# A nanobody against a HicA family toxin, substitution by substitution

The surface this nanobody covers runs from the end of a helix, along a beta strand and onto a nearby loop, mixing exposed hydrophobic side chains with charged ones. It belongs to a bacterial addiction module toxin of the HicA family. All structures and binding changes described here are computed predictions, with no experimental observation behind them.

Target sequence: MIPPKRLIRALKKAGFVIIRQKGSHVAMKNIENGLTTSVPQHPGNLKKGLFKAILKQANITEDELRKLL

Starting nanobody: EVQLQASGGGLVQAGGSLRLSCAASGRTSDILMTAWFRQAPGKEREFVTAILGDANSRSYTDSVKGRFTISRDNAKNTVYLEMNSLKPEDTAVYYCATLTREKYISFKERKDYEYWGQGTQVTVSS

Folding the sequences together gives this model.
Amino acid sequence: MIPPKRLIRALKKAGFVIIRQKGSHVAMKNIENGLTTSVPQHPGNLKKGLFKAILKQANITEDELRKLL
Amino acid sequence: EVQLQASGGGLVQAGGSLRLSCAASGRTSDILMTAWFRQAPGKEREFVTAILGDANSRSYTDSVKGRFTISRDNAKNTVYLEMNSLKPEDTAVYYCATLTREKYISFKERKDYEYWGQGTQVTVSS
């Protein structure tokens, strides 16, 4: 799908900030609604299933994300 | 380095409105988040509201939701706090603060913020 860094940047535009790093994962929190999600920072593009799981935890639709890319 | 100038405080009757300004200068492109804190006499400085620099995302403490609005004018490097329906319990010195750090952000504690303006007094009479 997309690289982790690009997803992290889009999540920042959606109102998320980086609250901590757990191993290879970056934990992010939305400042308005408090929802959290975790983005792995390994090379290459995120697999489709993981990408969708991250968005579900963030309560962001694929359409909303596409507008932030 | 970021310098902040807060202004707009004053004396107002309950139910009234005020607009505070926080003008930023220096390395303003590095600002990630701007917040307002307030400190009432005898109390700890407390979080009021914040705005995320890149997004229009905003956070408010429960006691001001629906009454206060934070906004930003990027052309003027200024953040505003519009305070409506003011109550005597809103009486405090109001401080604006910024942080530039991109990680490990909890954003509601005074220790999270690197740069602080001098305060502006808001007094709400009954």

Residues are numbered sequentially along each chain, without an antibody numbering scheme. On the target, Lys12 to Ala14 are helical, Gly15 leads toward the strand from Val17 to Gln21, and Ile31 and Glu32 sit in the loop. The nanobody's CDR3 lies along the strand and forms a salt bridge from its Glu102 to the target's Lys12, while all three CDRs meet around the target's Ile31.

Every substitution is in the nanobody. Each design is built on, and compared with, the current lead, which at first is the starting sequence.

1. The first design is p.Ser57Thr + p.Arg58Lys + p.Tyr104Gly. In CDR2, Ser57 rests against the target's Ile31 and Arg58 makes a backbone hydrogen bond to its Glu32. In CDR3, Tyr104 pairs backbone to backbone with the target's Ile18 and leans on its Arg20. The modelled interaction gets much weaker, and the nanobody cannot be placed reliably. Losing the aromatic ring is one possible cause, though any of the changes could contribute.

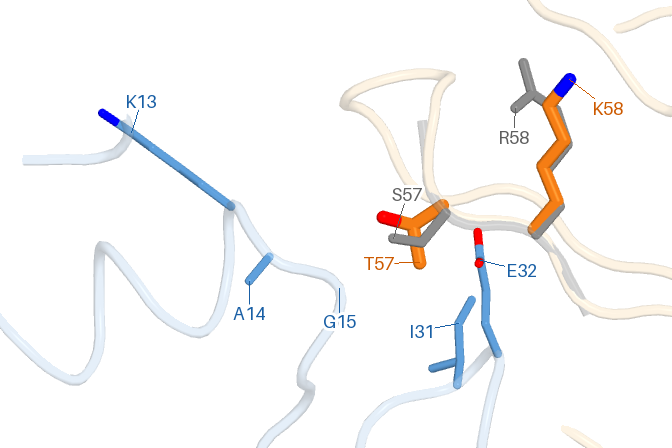
p.Ser57Thr and p.Arg58Lys overlaid on the earlier pose near target Ile31 and Glu32, with old side chains gray, new ones orange and target residues blue. The close-ups each come from a single predicted structure, whose polar contacts are dashed; the text goes by what most predictions agree on, which may be fewer bonds.

2. Next comes p.Ala50Ser + p.Leu52Ile + p.Ser57Asp, all in CDR2. Ala50 only grazes the target's Ile31, Leu52 lies against its Gly15, and Ser57 contacts Ile31. The calculation strongly disfavors the combination and finds no dependable binding mode. Aspartate brings a negative charge toward hydrophobic Ile31 and acidic Glu32, while isoleucine branches closer to the backbone than leucine does. Either could spoil the fit.

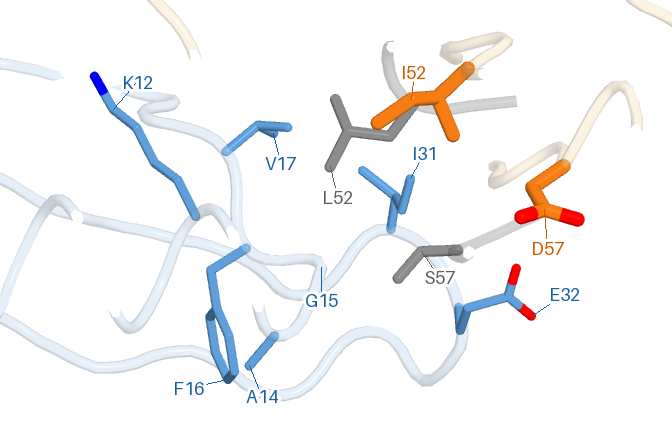
p.Leu52Ile and p.Ser57Asp near target Gly15, Ile31 and Glu32.

3. The pair p.Arg58Lys + p.Tyr104Gly leaves Ser57 alone, changing the residue bonded to the target's Glu32 and the one meeting its Ile18 and Arg20. Again the modelled interaction is far weaker, with no settled pose, so Thr57 is not needed for such a loss. Glycine can still make backbone hydrogen bonds, but its flexibility may loosen the strand pairing, and it offers Arg20 no surface to lie on.

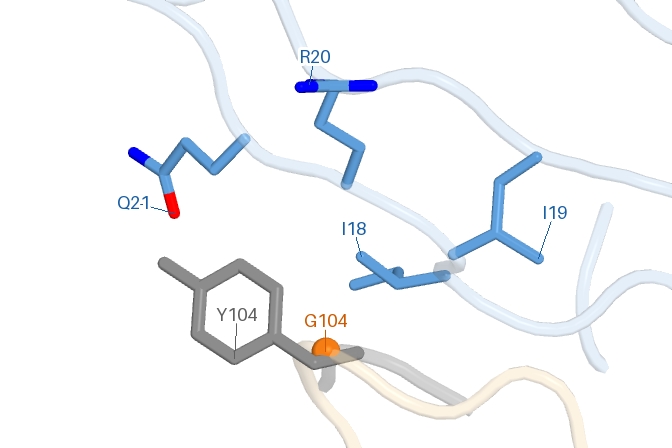
p.Tyr104Gly beside the target strand from Ile18 to Gln21.

4. Within CDR2, p.Asp54Gln + p.Asn56Ser + p.Arg58Lys alters Asp54, which has no persistent target contact, Asn56, which brushes the target's Glu32, and Arg58, which bonds to Glu32 through the backbone. The modelled interaction gets stronger, and this becomes the current lead. Gln54 and Ser56 make no lasting contacts, Lys58 keeps the bond, and the unchanged Leu52 now reaches the target's Ile31. The loop may sit a little differently, though no single substitution can be credited. Since Lys58 is tolerated here, Gly104 looks the likelier problem in design 3.

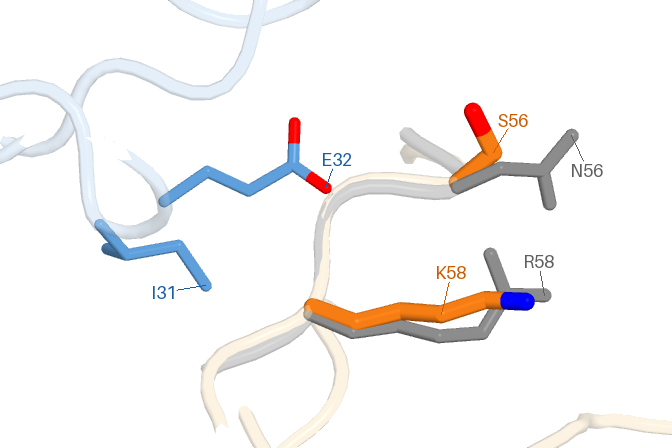
p.Arg58Lys and p.Asn56Ser beside target Ile31 and Glu32.

5. With Gln54, Ser56 and Lys58 carried forward, p.Met33Tyr + p.Leu52His puts rings in place of two aliphatic side chains. Met33, in CDR1, contacts the target's Ile31, and Leu52 spans its Gly15 and Ile31. This design is heavily disfavored by the calculation, and its position on the toxin is uncertain. Flat, partly polar rings may follow the shape of Ile31 less well than methionine and leucine do.

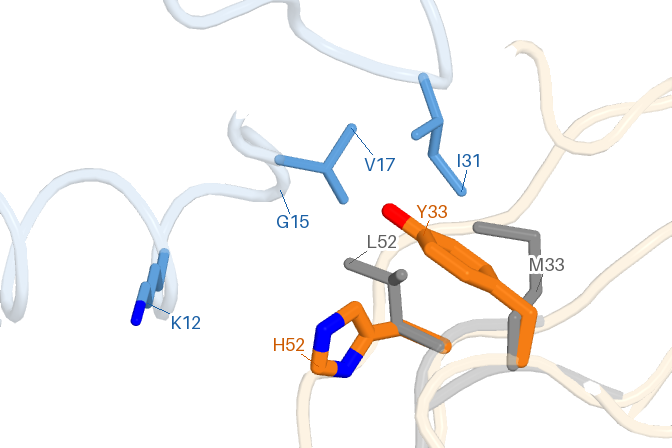
p.Leu52His and p.Met33Tyr superimposed on the earlier pose, with target Gly15, Val17 and Ile31.

6. In p.Met33Gly + p.Leu52Ser + p.Ser57Lys, all the replaced residues touch the target's Ile31, with Leu52 also meeting Gly15 and Ser57 now meeting Glu32 as well. The modelled interaction weakens sharply, and no convincing complex emerges. Glycine and serine probably strip away hydrophobic cover from Ile31. Lysine could in principle pair with Glu32, but nothing here suggests that it compensates.

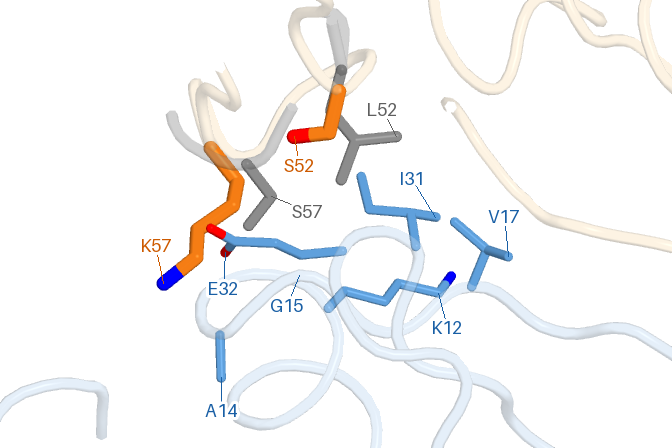
p.Ser57Lys and p.Leu52Ser near target Gly15, Ile31 and Glu32.

7. The design p.Ser57Leu + p.Lys58Arg enlarges the serine beside the target's Ile31 and Glu32 and restores the original residue at the backbone bond to Glu32. The calculation puts it far behind the current lead, without a trustworthy pose. Arginine was compatible with the starting complex, so suspicion falls on Leu57. A hydrophobic neighbor for Ile31 sounds attractive, but this one may not fit where serine does.

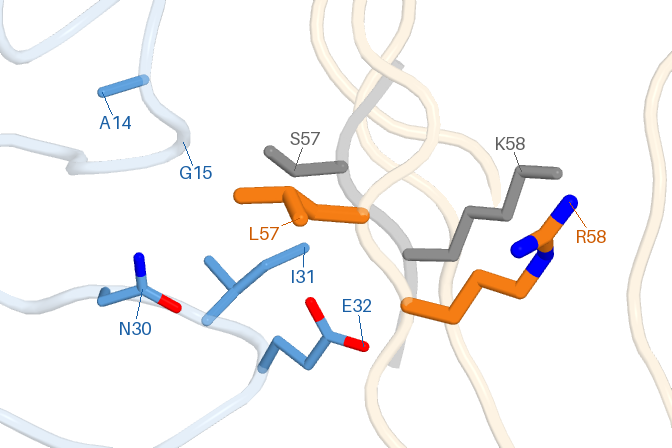
p.Ser57Leu and p.Lys58Arg next to target Asn30, Ile31 and Glu32.

8. Both CDR2 and CDR3 change in p.Leu52Gln + p.Lys58Glu + p.Ile105Met. Leu52 covers the target's Gly15 and Ile31, Lys58 bonds to its Glu32, and Ile105 rests on its Val17 while pairing with the Ile18 backbone. The result is a much weaker modelled interaction with an unresolved orientation. Plausible costs include a polar amide on a hydrophobic patch, like charges near Glu32, and the loss of a beta-branched residue suited to strand geometry.

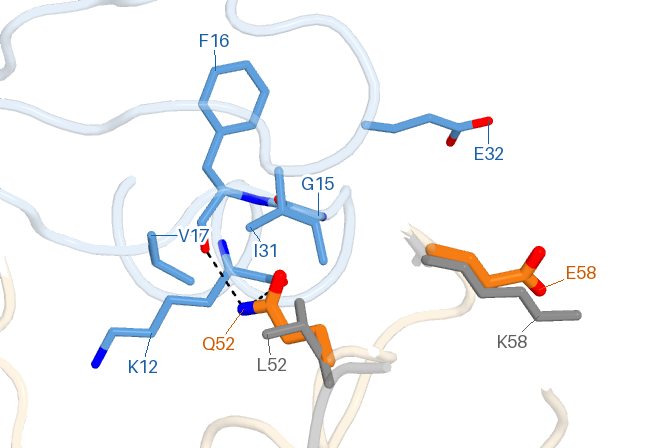
p.Leu52Gln and p.Lys58Glu with target Gly15, Ile31 and Glu32.

9. With p.Met33Phe + p.Phe107Ser, CDR1 gains an aromatic ring and CDR3 gives one up. Both original residues press against the target's Ile31. The calculation disfavors the exchange by a wide margin and cannot locate the nanobody with confidence. A ring arriving from position 33 may be unable to fill the space that Phe107 vacates.

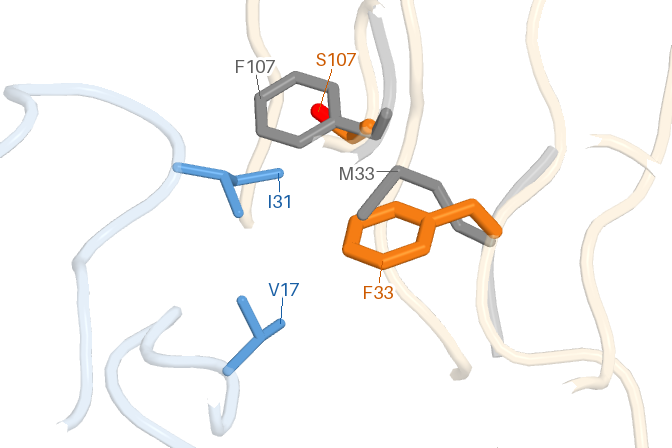
p.Met33Phe and p.Phe107Ser laid over the earlier pose, beside target Val17 and Ile31.

10. Glutamates enter through p.Ser59Glu + p.Tyr104Glu. Ser59 touches the target's Ile31 and hydrogen bonds to its backbone, while Tyr104 meets its Ile18 and Arg20. The modelled interaction falls off steeply, leaving no reliable geometry to inspect. Although glutamate might complement Arg20, it lacks tyrosine's broad face. At position 59 it also removes a short hydroxyl side chain that seems well placed for the target backbone.

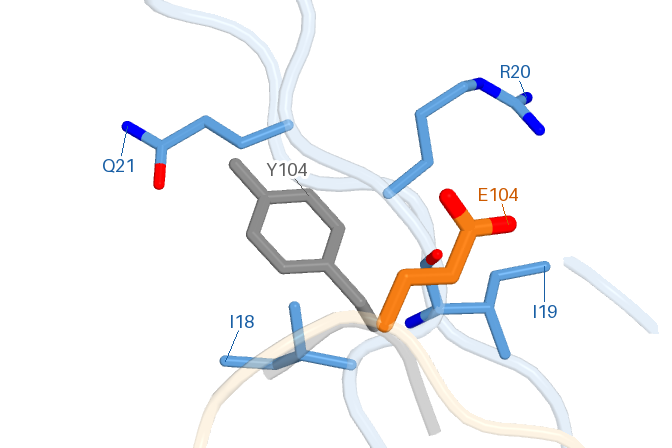
p.Tyr104Glu overlaid on the earlier pose along target Ile18 to Gln21.

11. The next combination is p.Leu52Pro + p.Ala55Thr + p.Phe107Trp. In the current lead, Leu52 contacts the target's Gly15 and Ile31, Ala55 its Lys13, and Phe107 its Ile31. The design is strongly disfavored by the calculation, though its contacts can still be read. Pro52 keeps Ile31 but loses Gly15, Thr55 stays on Lys13, and Trp107 spreads across Val17, Lys29 and Ile31. Meanwhile the nanobody's Lys103 loses touch with the target's Ile18, and Tyr104 loses its backbone bond there. The larger ring may lever CDR3 off the strand, or proline may shift the whole fit.

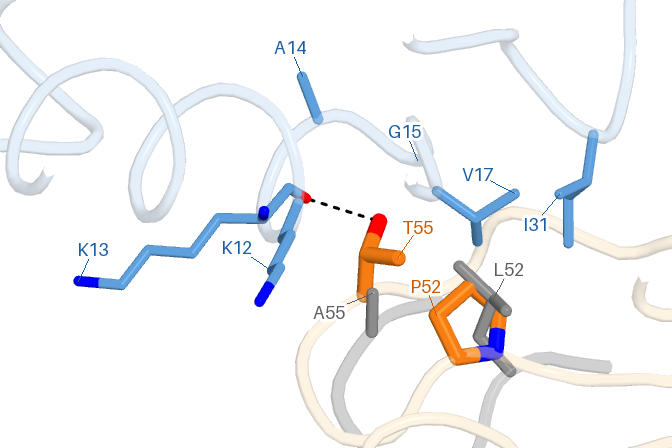
p.Leu52Pro and p.Ala55Thr near target Lys13, Gly15 and Ile31.

12. In p.Ser57Gly + p.Ser59Ile, one serine shrinks and the other grows. Ser57 contacts the target's Ile31 and Glu32, and Ser59 bonds to the Ile31 backbone. The modelled interaction becomes much weaker and has no well-defined arrangement. Isoleucine's side chain cannot hydrogen bond, and glycine may loosen the loop. Serine may suit this spot by being both compact and polar.

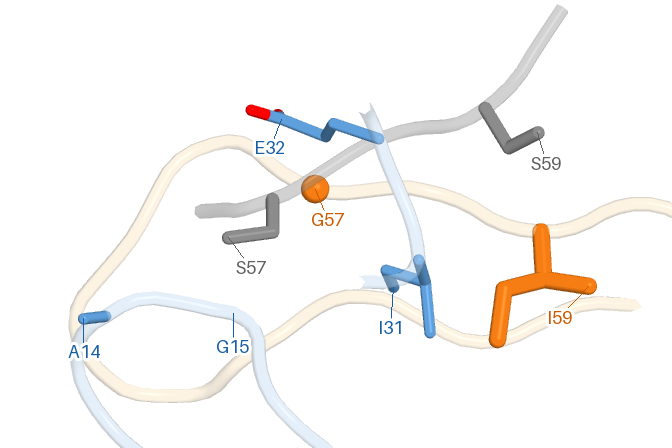
p.Ser57Gly and p.Ser59Ile around target Ile31 and Glu32.

13. Hydrophobic side chains get smaller in p.Leu52Gly + p.Ile105Val + p.Phe107Leu. Leu52 touches the target's Gly15 and Ile31, Ile105 its Val17 and Ile18, and Phe107 its Ile31. The calculation judges the set far less favorable and does not settle on a pose. Together the changes probably hollow out the contact surface, but their separate effects are unknown.

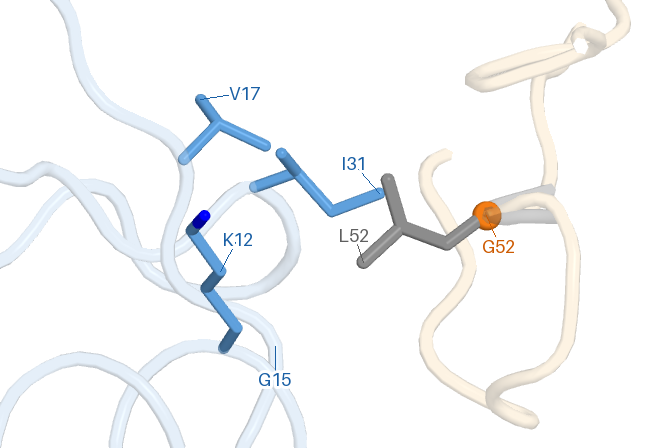
p.Leu52Gly superimposed on the earlier pose near target Gly15, Val17 and Ile31.

14. The pair p.Lys58Thr + p.Ile105Val changes two residues that make backbone bonds, Lys58 to the target's Glu32 and Ile105 to its Ile18. Ile105 also sits against its Val17. This design is favored by the calculation and takes over as the current lead. Thr58 and Val105 preserve all of those contacts, so the contacts alone do not explain the gain. Both are beta-branched and may steady an extended backbone, although isoleucine shares that trait. Valine's acceptance here points toward Gly52 or Leu107 as the trouble in design 13.

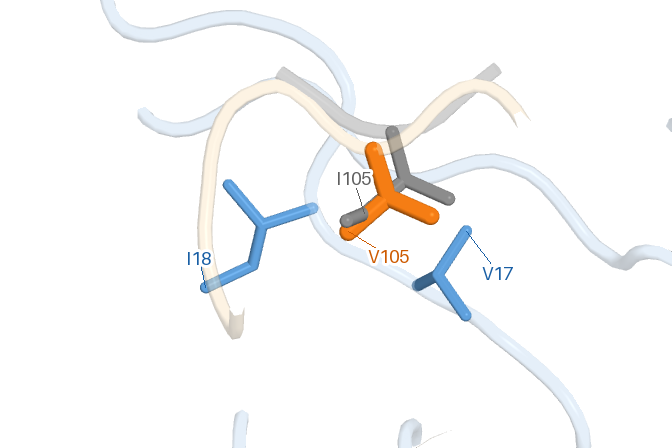
p.Ile105Val against target Val17 and Ile18.

15. Building on Thr58 and Val105, p.Val105Leu + p.Phe107Met replaces the valine that meets the target's Val17 and Ile18 and the ring on its Ile31. The modelled interaction gets far weaker, and the placement becomes doubtful. Both newcomers are hydrophobic, so shape is the likelier issue: leucine lacks beta-branching, and methionine lacks a rigid, flat face.

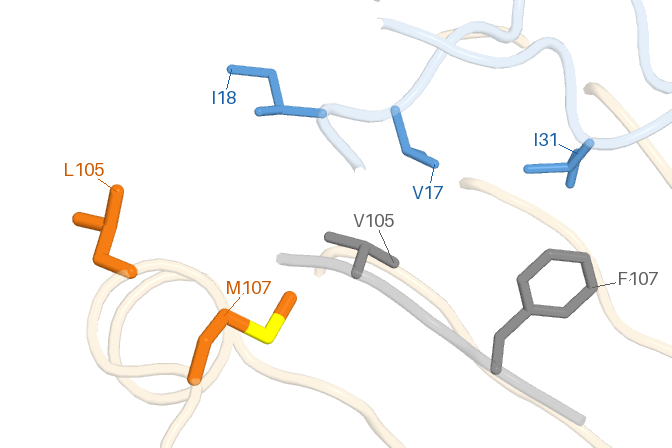
p.Val105Leu and p.Phe107Met set onto the earlier pose, with target Val17, Ile18 and Ile31.

16. In p.Ala55Gly + p.Arg101Lys + p.Tyr104Gly, Ala55 gives up the methyl group near the target's Lys13, and Tyr104 the ring beside its Ile18 and Arg20. Arg101, in CDR3, has no consistent target contact. The calculation strongly disfavors the design and yields no credible pose. Gly104 has now accompanied large losses with different partners, which strengthens the case for tyrosine without isolating it.

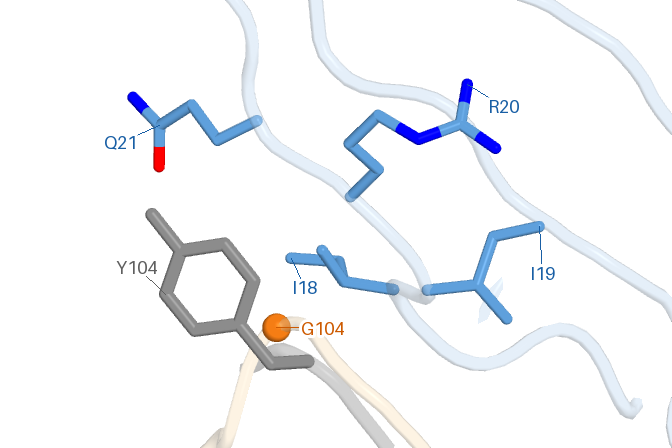
p.Tyr104Gly alongside target Ile18, Ile19, Arg20 and Gln21.

17. Bulk is added by p.Ser57Tyr + p.Thr58Ile + p.Val105Tyr. Ser57 touches the target's Ile31, Thr58 bonds to its Glu32, and Val105 lies along its Val17 and Ile18. A large drop in the modelled interaction follows, with no clear docking position. The tyrosines may hold the loops too far from the target for their backbone bonds to form.

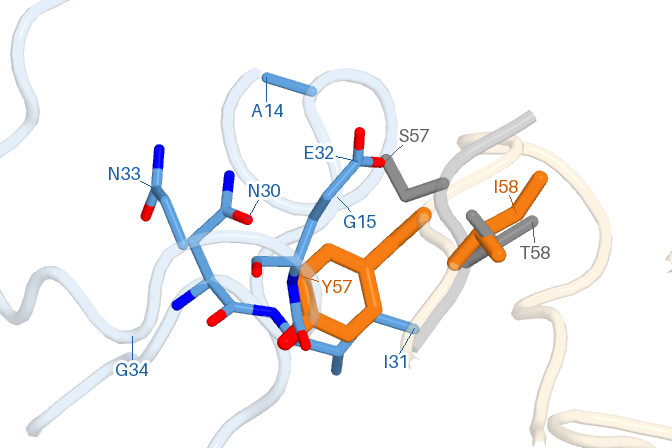
p.Ser57Tyr and p.Thr58Ile overlaid on the earlier pose beside the target stretch from Asn30 to Gly34.

18. The design p.Leu52Phe + p.Tyr104Val swaps the leucine on the target's Gly15 and Ile31 for a ring, and the ring by its Ile18 and Arg20 for a short, branched side chain. It is markedly disfavored by the calculation, and the pose is again uncertain. Valine suits strands but probably cannot cover Arg20 as tyrosine does, while phenylalanine may not match the space that leucine fills.

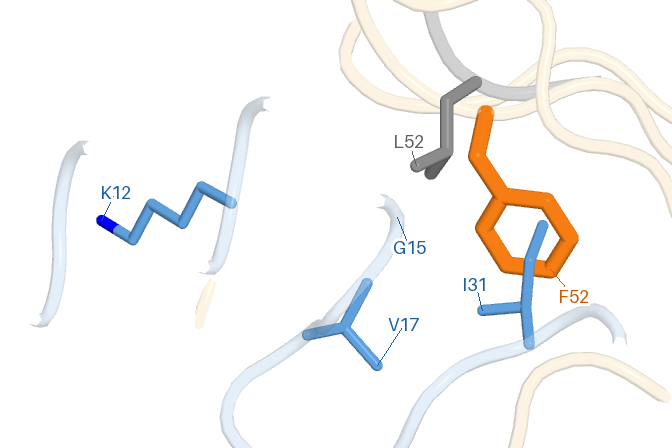
p.Leu52Phe laid over the earlier pose near target Gly15, Val17 and Ile31.

The best overall is design 14, which differs from the start by p.Asp54Gln + p.Asn56Ser + p.Arg58Thr + p.Ile105Val. Its modelled interaction is much stronger than the starting one, and its interface is predicted with moderate confidence. The nanobody's Lys103 both contacts the target's Ile18 and hydrogen bonds to its Gln21, while the initial salt bridge to Lys12 is no longer among the steady contacts.

Final nanobody: EVQLQASGGGLVQAGGSLRLSCAASGRTSDILMTAWFRQAPGKEREFVTAILGQASSTSYTDSVKGRFTISRDNAKNTVYLEMNSLKPEDTAVYYCATLTREKYVSFKERKDYEYWGQGTQVTVSS

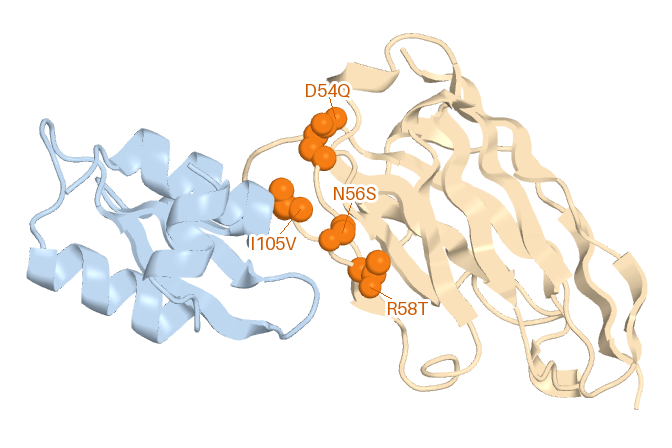
The whole final complex, with the target pale blue, the nanobody pale orange and the side chains that differ from the start as orange spheres.

What does this target want from a binder? Because substitutions always came in groups, the preferences at single positions are inferences. Around the target's Ile31, the predictions favor a closely fitted hydrophobic cluster of the nanobody's Met33, Leu52 and Phe107, with Leu52 also covering the target's Gly15. They favor small serines at nanobody positions 57 and 59, the latter bonding to the Ile31 backbone. Position 58 is more permissive, as arginine, lysine and threonine all keep the backbone bond to the target's Glu32.

Along the target's strand, the predictions favor intact backbone pairing with Ile18, supplied by the nanobody's Tyr104, whose ring lies on the target's Arg20, and by a beta-branched valine or isoleucine at 105, against the target's Val17. They argue against hollowing out or enlarging the cluster on Ile31, putting charge or bulk at 57 and 59, and removing the ring at 104. The predicted gains come from modest changes at the edge of CDR2 and at positions whose backbone bonds survive the substitution.